The target is a helix-turn-helix domain from Faecalicoccus pleomorphus, a compact helical fold of a kind that often binds DNA. The binder is an antibody Fv; its heavy chain is HC and its light chain LC, each numbered sequentially from its own first residue. Structures and binding outcomes here are all computed, and none has been measured.

Target sequence: MLLNIDKKETGKQIRRIMDEKGYTCKDIQNYLSLSCVQTVYRWLDGTNLPTLDNLYALSKLMGKPLDAFVVGVYAPDYPSIHIKEKQIQFYYA

Starting design, HC then LC: VH: QVHLVQSGAEVKEPGSSVTVSCKASGGTLSNYTISWVRQAPGQGLEWMGGIVPILGTTTSAQRFQGRVTFTADESTTTVYMDLSSLRSDDTAVYYCARSRGILIEGIPTNLFTILRSWGQGTLVTVSS VL: EIVMTQSPATLSLSSGERATLSCRASRSIEFELAWYQQKPGQAPRLLIYDALLRATGFSARFAGSGSGTEFTLTISSLQSEDSAIYYCQQYHDSEGLTFGQGTKVEIK

This is the structural model for those sequences.
């Protein structure tokens, strides 16, 4: 099963962190040296994803790890036993 | 979320001065830019200027130069606006607003931008 | 200084109608425009920023558009709670912020 990135939710996360830091689209454009500000708008509305280089730059600008921006779409392939074992360890520790 | 709490309403005599405080709770003001905006009764919004507490930089709109001072207490999350030589047309509600975060590296950007979080306002009445 | 001009001064409409508010800048401000909503006795509240981005807590009925010198705020189906004064504001000028004079929206 293929894992995909949810463009809409990823755009919302970028927007949330941008708003938390009090940045504008022009701030992001200037820091990343983007040729036009519309590139940022397309990330925020979920039309496009940033490239990996742009995500790295956003991570540095905003002081957040890369996975704070990216939202995945998962099929539930992971066994719940791994989560249960970790919970039991913390619960009885 | 940050909440901006301003000092209470004041009644002042012409020629006197007023100081309005603006304190953040649930956040900080020190590394953000802070603007002051006033609104006379029944009138629109007028930007007065602001402060960047971490840099100590202030800017005053030309209309208020020589009369307004912005300061910050670095030990608290409080900023102050002092307006001197009060006149009756200074009667207004005075707002503080938190604007942008300070960028860590050299991006050429304006210091004062979007007014994202506003204080509740402080009515200053200058009696005739 | 960048002068912001809003029109109309007052917009009286029936509930459910489409409201269109205009804001013009005296020179290009690119996309660096915010809209604020202010209800009586309250502080202004950020509604739209960067010309197009709706702030958290506002219905999709509110939409911003425009760039350069001409900007529009649209309320697609006017509700009674939308009765307020709306201000536009530029933040393009490094010398300071300026506001439009406001558009009052009221329900007949």
């Amino acid at each position: 099963m293929l894992l995909n990135i949810d463009k809409k939710e990823t755009g919302k996360q970028i927007r949330r962190i941008m708003d938390e830091k009090g940045y504008t689209c022009k701030d992001i454009q200037n820091y990343l040296s983007l040729s036009c500000v519309q590139t940022v708008y397309r990330w925020l509305d979920g039309t496009n994803l940033p490239t990996l280089d742009n995500l790295y730059a956003l991570s540095k600008l905003m002081g957040k790890p890369l996975d704070a921006f990216v939202v995945g779409v998962y099929a539930p392939d992971y066994p719940s036993i791994h989560i249960k074992e970790k919970q039991i360890q913390f619960y009885y520790a | 979320q940050v909440h901006l709490v301003q000092s209470g309403a004041e009644v002042k005599e012409p020629g006197s001065s007023v100081t309005v405080s603006c304190k953040a709770s649930g956040g900080t003001l020190s590394n953000y830019t802070i603007s002051w905006v006033r609104q006379a009764p029944g009138q629109g919004l007028e930007w007065m200027g602001g402060i960047v507490p971490i840099l100590g930089t202030t800017t005053s709109a030309q209309r208020f130069q020589g009369r307004v001072t912005f300061t910050a207490d670095e030990s608290t999350t409080t900023v102050y606006m002092d307006l001197s030589s009060l006149r009756s047309d200074d009667t207004a509600v005075y707002y503080c607003a938190r604007s942008r975060g300070i960028l860590i590296e050299g991006i050429p950007t304006n210091l004062f931008t979007i007014l994202r979080s506003w204080g509740q306002g402080t009515l200053v009445t200058v009696s005739s | 200084e960048i002068v912001m001009t809003q029109s109309p001064a007052t917009l009286s409409l029936s509930s459910g109608e489409r409201a269109t508010l205009s804001c013009r800048a005296s020179r290009s401000i690119e996309f660096e425009l915010a809209w604020y909503q202010q209800k009586p006795g309250q502080a202004p509240r950020l509604l739209i920023y960067d010309a197009l981005l709706r702030a958290t807590g506002f219905s999709a009925r509110f939409a911003g558009s425009g760039s350069g010198t001409e900007f529009t705020l649209t309320i697609s189906s006017l509700q009674s709670e939308d009765s307020a004064i709306y201000y536009c504001q530029q933040y393009h000028d490094s010398e300071g912020l300026t506001f439009g004079q406001g558009t009052k929206v009221e329900i007949k």

In the starting model, the long CDR-H3 reaches the target's K21–T24 stretch and the helices beside it. HC R100 forms a salt bridge with the target's D27, HC R116 forms one with D19, and HC L103, I107 and I114 pack on Y23, Y31 and T24. HC Y32, in CDR-H1, hydrogen-bonds to the backbone of E20. The light chain covers the other side: LC E30 and E32 pair with K26, LC F31 packs on V37, Q38 and Y41, and LC Y49, D50, L52, L53 and R54 line a surface running from R15 through C25 to Y41 and L44. This design is the first template.

## Mutant 1: LC E30L

Applied to the template, LC E30L disfavors binding by a large margin, according to the prediction. E30 sits in CDR-L1, where its acid forms a salt bridge with the target's K26. Leucine carries no charge, so that pairing is impossible, and the mutant's interface is no longer modelled with confidence. The likely reason is the lost charge partner for K26. The template is unchanged.

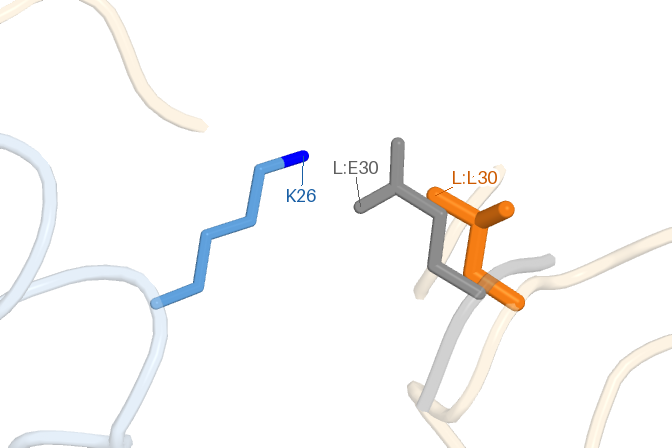
LC E30L near the target's K26, with the old side chain in gray, the new one in orange and target residues in blue. Here and below, any dashes link polar atoms that lie close in one sampled model; a bond that most other predictions lack is treated as absent in the text.

## Mutant 2: HC T28S and HC Y32F

If HC T28S and HC Y32F are applied to the binder, binding is predicted to go up. Both residues are in CDR-H1. Position 28 has no steady target contact before or after. At 32, tyrosine's hydrogen bond to the E20 backbone disappears with its hydroxyl, and phenylalanine packs on the target's K21 and G22 instead. The backbone of HC I102 also gains a hydrogen bond to Y23. The new packing may outweigh the lost polar contact, but the two mutations were not separated. This mutant becomes the template.

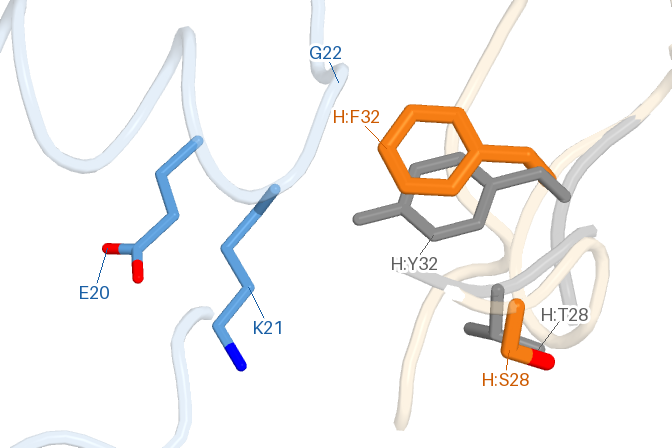
HC Y32F and HC T28S, with the target's E20, K21 and G22.

## Mutant 3: HC E105D and LC L53F

For this binder, HC E105D together with LC L53F is predicted to hinder binding. E105, in CDR-H3, only grazes the target's Y31, and the shorter aspartate does the same. L53, in CDR-L2, packs on R15, Y41 and L44, and phenylalanine keeps all three contacts. The losses are nearby: LC F31 no longer packs on V37 or Q38, and LC Y49 loses its hydrogen bond to R15. The bulkier ring may disturb its neighbors, though the pair cannot be untangled here. The template stays.

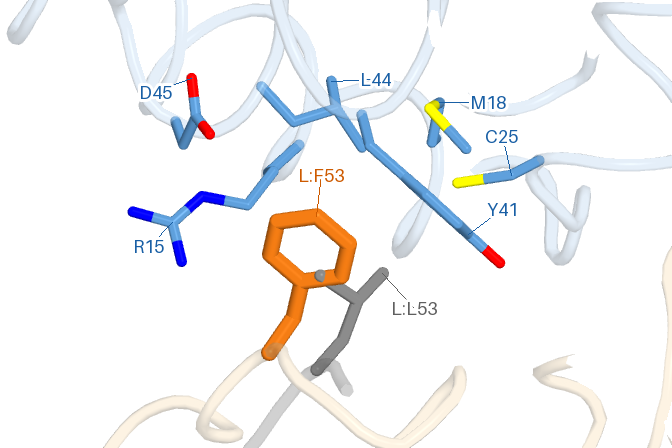
LC L53F, with the target's R15, M18, C25, Y41, L44 and D45.

## Mutant 4: LC D50E and LC Y91A

I'd call LC D50E with LC Y91A a clear loser for binding the target, as predicted. D50, in CDR-L2, packs on T24, C25 and Y41, its side chain hydrogen-bonds to the C25 backbone, and its own backbone hydrogen-bonds to Y41. Glutamate keeps the charge but is longer. Y91, in CDR-L3, lies only at the edge of T24, and alanine removes its ring. The model loses confidence in the whole arrangement. The extra length at 50 may fit poorly, but either mutation could be responsible. The template stays.

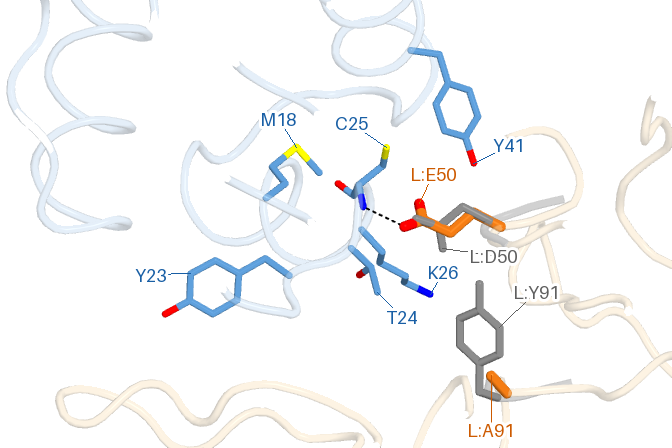
LC D50E and LC Y91A, with the target's M18, Y23, T24, C25, K26 and Y41.

## Mutant 5: LC A55W

Applied to the template, LC A55W is predicted to favor binding. A55 lies at the end of CDR-L2, its small side chain just reaching the target's R15. Tryptophan packs on D19 instead, and neighboring LC Y49 gains packing on M18 and D19. A plausible reason is sheer size: the large aromatic side chain covers surface that alanine leaves open. This mutant becomes the template.

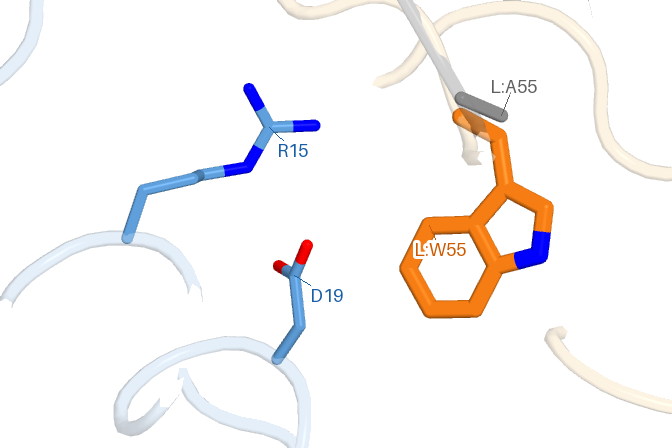
LC A55W, with the target's R15 and D19.

## Mutant 6: HC G101D

If HC G101D is applied to the binder, binding is predicted to go down. G101 sits early in CDR-H3, where its backbone pairs with the backbone of the target's G22. With aspartate, that pairing moves to K21, and the new side chain packs on K21 too. HC L103, I107 and I114 pick up contacts with L61, Y31 and G22, but HC F32 loses its packing on K21 and G22, and HC E105 loses a hydrogen bond to Y31. The added side chain probably shifts the loop, and an acid beside a lysine does not make up for it. The template stays.

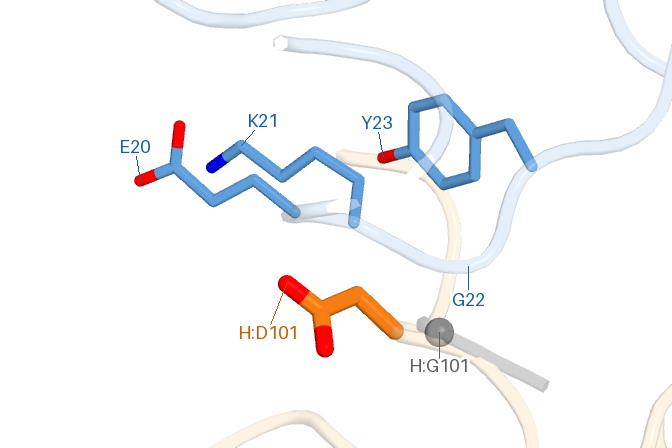
HC G101D, with the target's E20, K21, G22 and Y23.

## Mutant 7: LC W55F

For this binder, LC W55F is predicted to hinder binding badly. Phenylalanine is also aromatic and still packs on the target's D19, so the direct contact survives. The changes are elsewhere: HC R116 trades its hydrogen bonds to the G22 and Y23 backbones for one to the D19 backbone, and HC E105 loses its bond to Y31. The smaller ring may fill the site less well, but the contacts at 55 do not account for so large a drop. The template keeps W55.

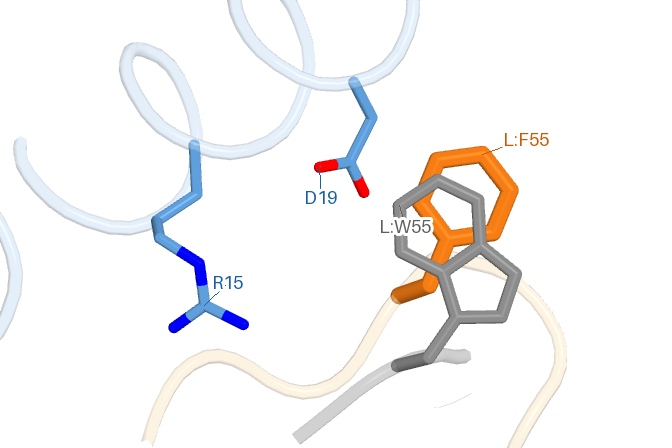
LC W55F, with the target's R15 and D19.

## Mutant 8: HC I102M

I'd call HC I102M a winner for binding the target, as predicted. I102 is in CDR-H3, and its contact is a backbone hydrogen bond to the target's Y23, which methionine retains. Nothing new appears. In fact, LC E32 loses its salt bridge with K26, though it still packs there, and LC D50 stops packing on Y41. The contacts do not explain the gain. This mutant becomes the template.

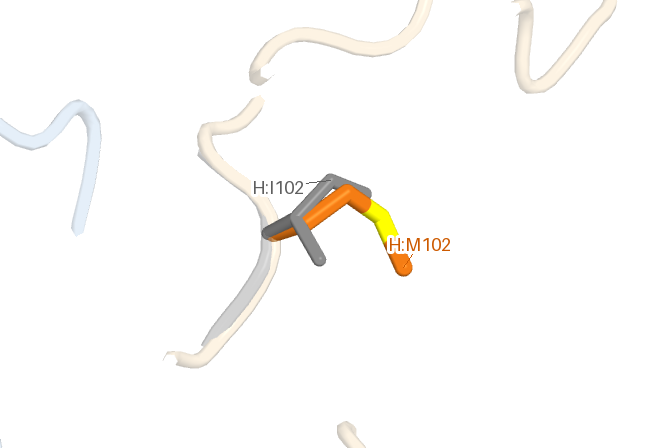
HC I102M, with no target residue close enough to be drawn.

## Mutant 9: HC R100P

Applied to the template, HC R100P is predicted to disfavor binding strongly. R100, near the start of CDR-H3, forms a salt bridge with the target's D27. Proline has no charge to offer and also stiffens the backbone, and the model cannot settle on an interface. Losing the partner for D27 is the simplest explanation, with loop rigidity a possible contributor. The template stays.

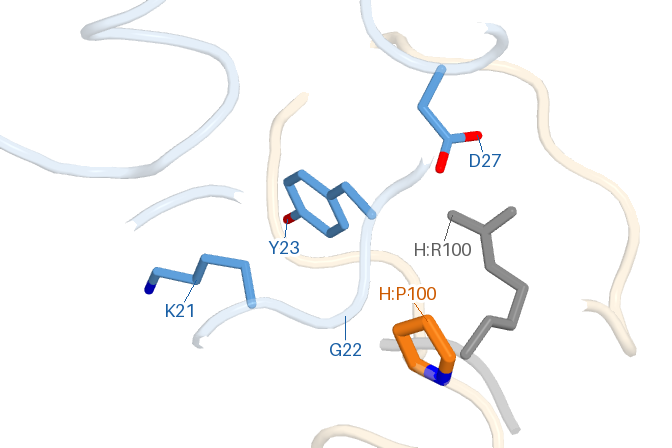
HC R100P laid onto the earlier design's pose, with the target's K21, G22, Y23 and D27.

## Mutant 10: HC R116L and LC L52H

If HC R116L and LC L52H are applied to the binder, binding is predicted to go down sharply. R116, late in CDR-H3, packs on the target's G22 and hydrogen-bonds through its side chain to the G22 and Y23 backbones. Leucine keeps the packing but cannot make those bonds. L52, in CDR-L2, packs on Y41, and histidine still does. HC R100 gains packing on G22, Y23 and D27, while HC F32 and G101 lose their contacts with G22 and HC I104 leaves M62. The lost polar contacts at 116 are the likelier cause, but the mutations were made together. The template stays.

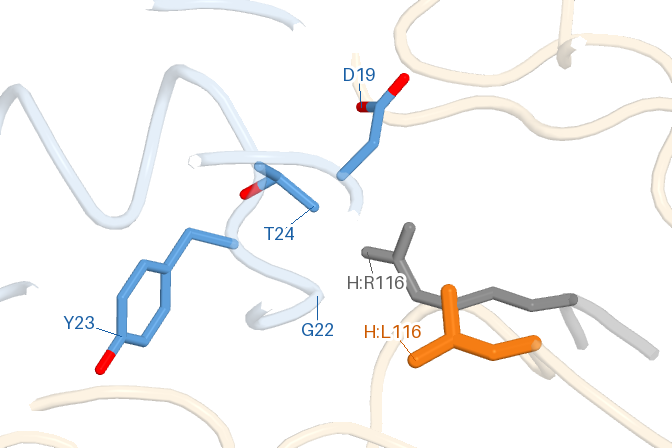
HC R116L, with the target's D19, G22, Y23 and T24.

## Mutant 11: HC G101Q and LC L53Y

For this binder, HC G101Q with LC L53Y is predicted to hinder binding severely. In the template, the G101 backbone pairs with that of the target's G22, and L53 packs on R15 and L44. Glutamine puts a long polar side chain on the first, and tyrosine a large ring with a hydroxyl on the second. No dependable interface remains in the model. Added bulk at either place could be the trouble, and this mutant cannot say which. The template stays.

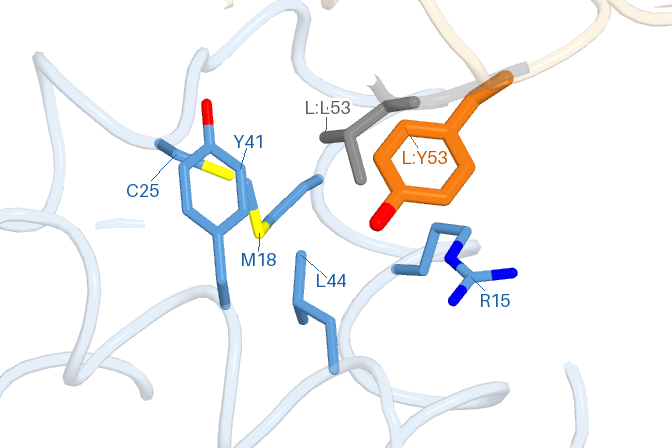
LC L53Y, with the target's R15, M18, C25, Y41 and L44.

## Mutant 12: LC L53Q

I'd call LC L53Q a heavy loser for binding the target, as predicted. This time position 53 changes alone. Glutamine is similar in size to leucine but polar, and the modelled interface falls apart. A polar group probably suits the greasy contact with the target's L44 poorly. The template stays.

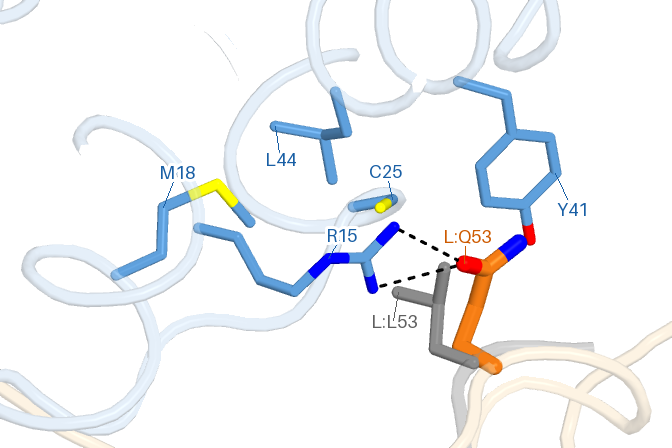
LC L53Q, with the target's R15, M18, C25, Y41 and L44.

## Mutant 13: LC L53I

Applied to the template, LC L53I is predicted to disfavor binding by a wide margin. Isoleucine is as hydrophobic as leucine, but branches differently. It still packs on the target's R15 but loses L44, and LC Y49 stops packing on R15. Side-chain shape, and not just greasiness, therefore seems to matter here. The template stays.

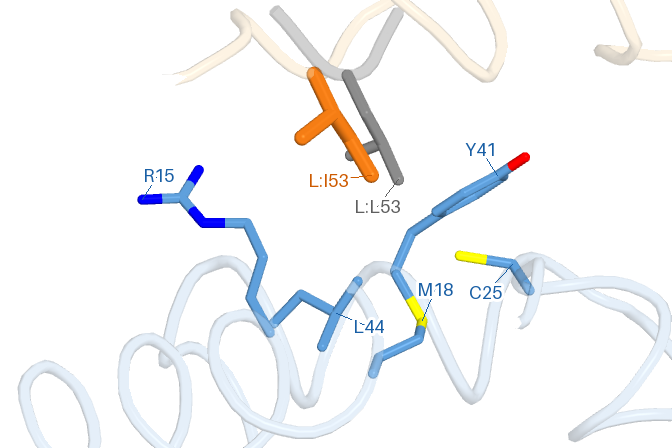
LC L53I, with the target's R15, M18, C25, Y41 and L44.

## Mutant 14: HC F32L and HC G101L

If HC F32L and HC G101L are applied to the binder, binding is predicted to go down steeply. F32 packs on the target's K21 and G22, and the G101 backbone pairs with G22. Leucine removes the aromatic ring at 32 and adds a bulky side chain at 101, and the model loses the interface. Both changes fall on the same patch, so their shares cannot be divided. The template stays.

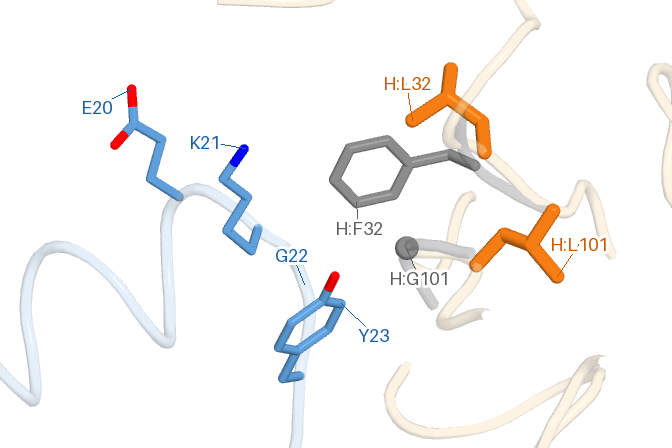
HC F32L and HC G101L laid onto the earlier design's pose, with the target's E20, K21, G22 and Y23.

## Mutant 15: LC R54K

For this binder, LC R54K is predicted to be binding-neutral. R54, in CDR-L2, meets the target's R15 through a backbone hydrogen bond, and lysine makes the same one. Since the contact does not use the side chain and the positive charge is kept, little change is reasonable. The template keeps R54.

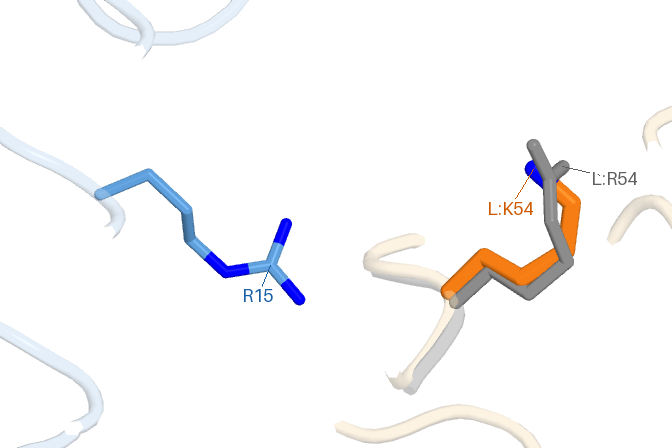
LC R54K, with the target's R15.

## Mutant 16: HC G101N

I'd call HC G101N a serious loser for binding the target, as predicted. Asparagine's side chain hydrogen-bonds to the K21 backbone and packs on K21, but the backbone pairing with G22 is gone. HC F32 loses G22, HC L103 loses Y23, and HC I104 moves from M62 to L61. LC E32 regains its salt bridge with K26, which is not enough. As with aspartate, a side chain here seems to displace the loop. The template stays.

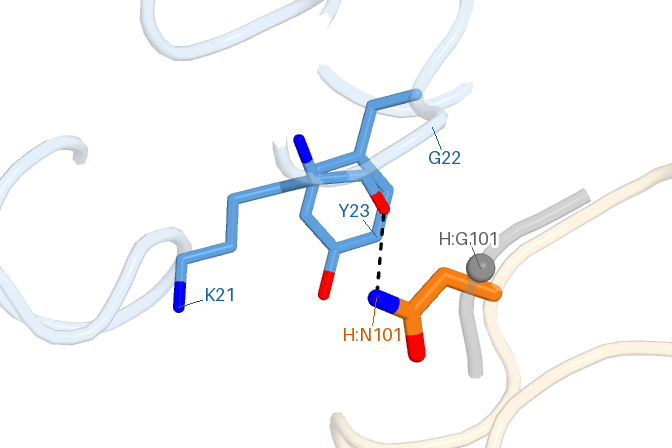
HC G101N, with the target's K21, G22 and Y23.

## The best design

The best design is the mutant 8 template, carrying HC T28S, Y32F and I102M with LC A55W. It is predicted to bind far better than the start, and its interface is modelled with confidence.

VH: QVHLVQSGAEVKEPGSSVTVSCKASGGSLSNFTISWVRQAPGQGLEWMGGIVPILGTTTSAQRFQGRVTFTADESTTTVYMDLSSLRSDDTAVYYCARSRGMLIEGIPTNLFTILRSWGQGTLVTVSS VL: EIVMTQSPATLSLSSGERATLSCRASRSIEFELAWYQQKPGQAPRLLIYDALLRWTGFSARFAGSGSGTEFTLTISSLQSEDSAIYYCQQYHDSEGLTFGQGTKVEIK

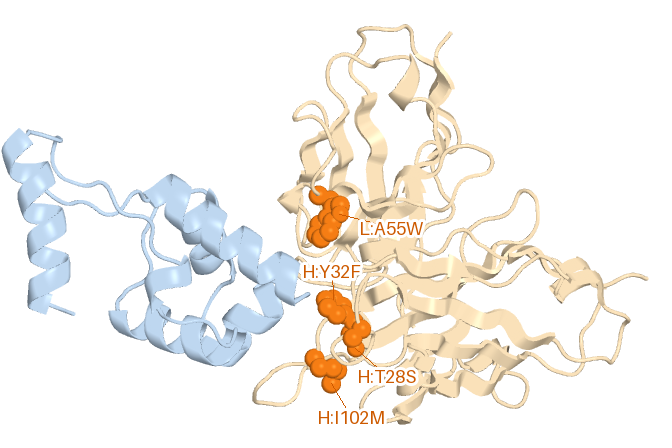
The whole final complex, target in pale blue and binder in pale orange, with the side chains that differ from the start as orange spheres.

## What this target wants from a binder

The predictions favor a binder that matches the target's charges. An acid at LC 30 answers K26, and a base at HC 100 answers D27; the uncharged replacements tried at both fare far worse. HC R116 is probably worth keeping for its hydrogen bonds to the G22 and Y23 backbones, though it was tested only alongside another mutation.

Around K21 and G22, the predictions favor glycine at HC 101, where the backbone does the work. Aspartate and asparagine each lose when tested alone, and glutamine and leucine lose in combinations. An aromatic at HC 32 looks suitable, with phenylalanine arriving in a winning pair.

On the light chain, leucine at LC 53 is the one to keep: glutamine and isoleucine fail alone, and phenylalanine and tyrosine fail in pairs. Tryptophan is preferred at LC 55 over both alanine and phenylalanine. Aspartate at LC 50 is best left alone, with the caution that glutamate was tried only together with LC Y91A. LC 54 tolerates arginine or lysine. Methionine at HC 102 is favored for reasons the contacts do not show.

What to avoid, then, is removing a charge that has a partner, adding a side chain at HC 101, or reshaping LC 53.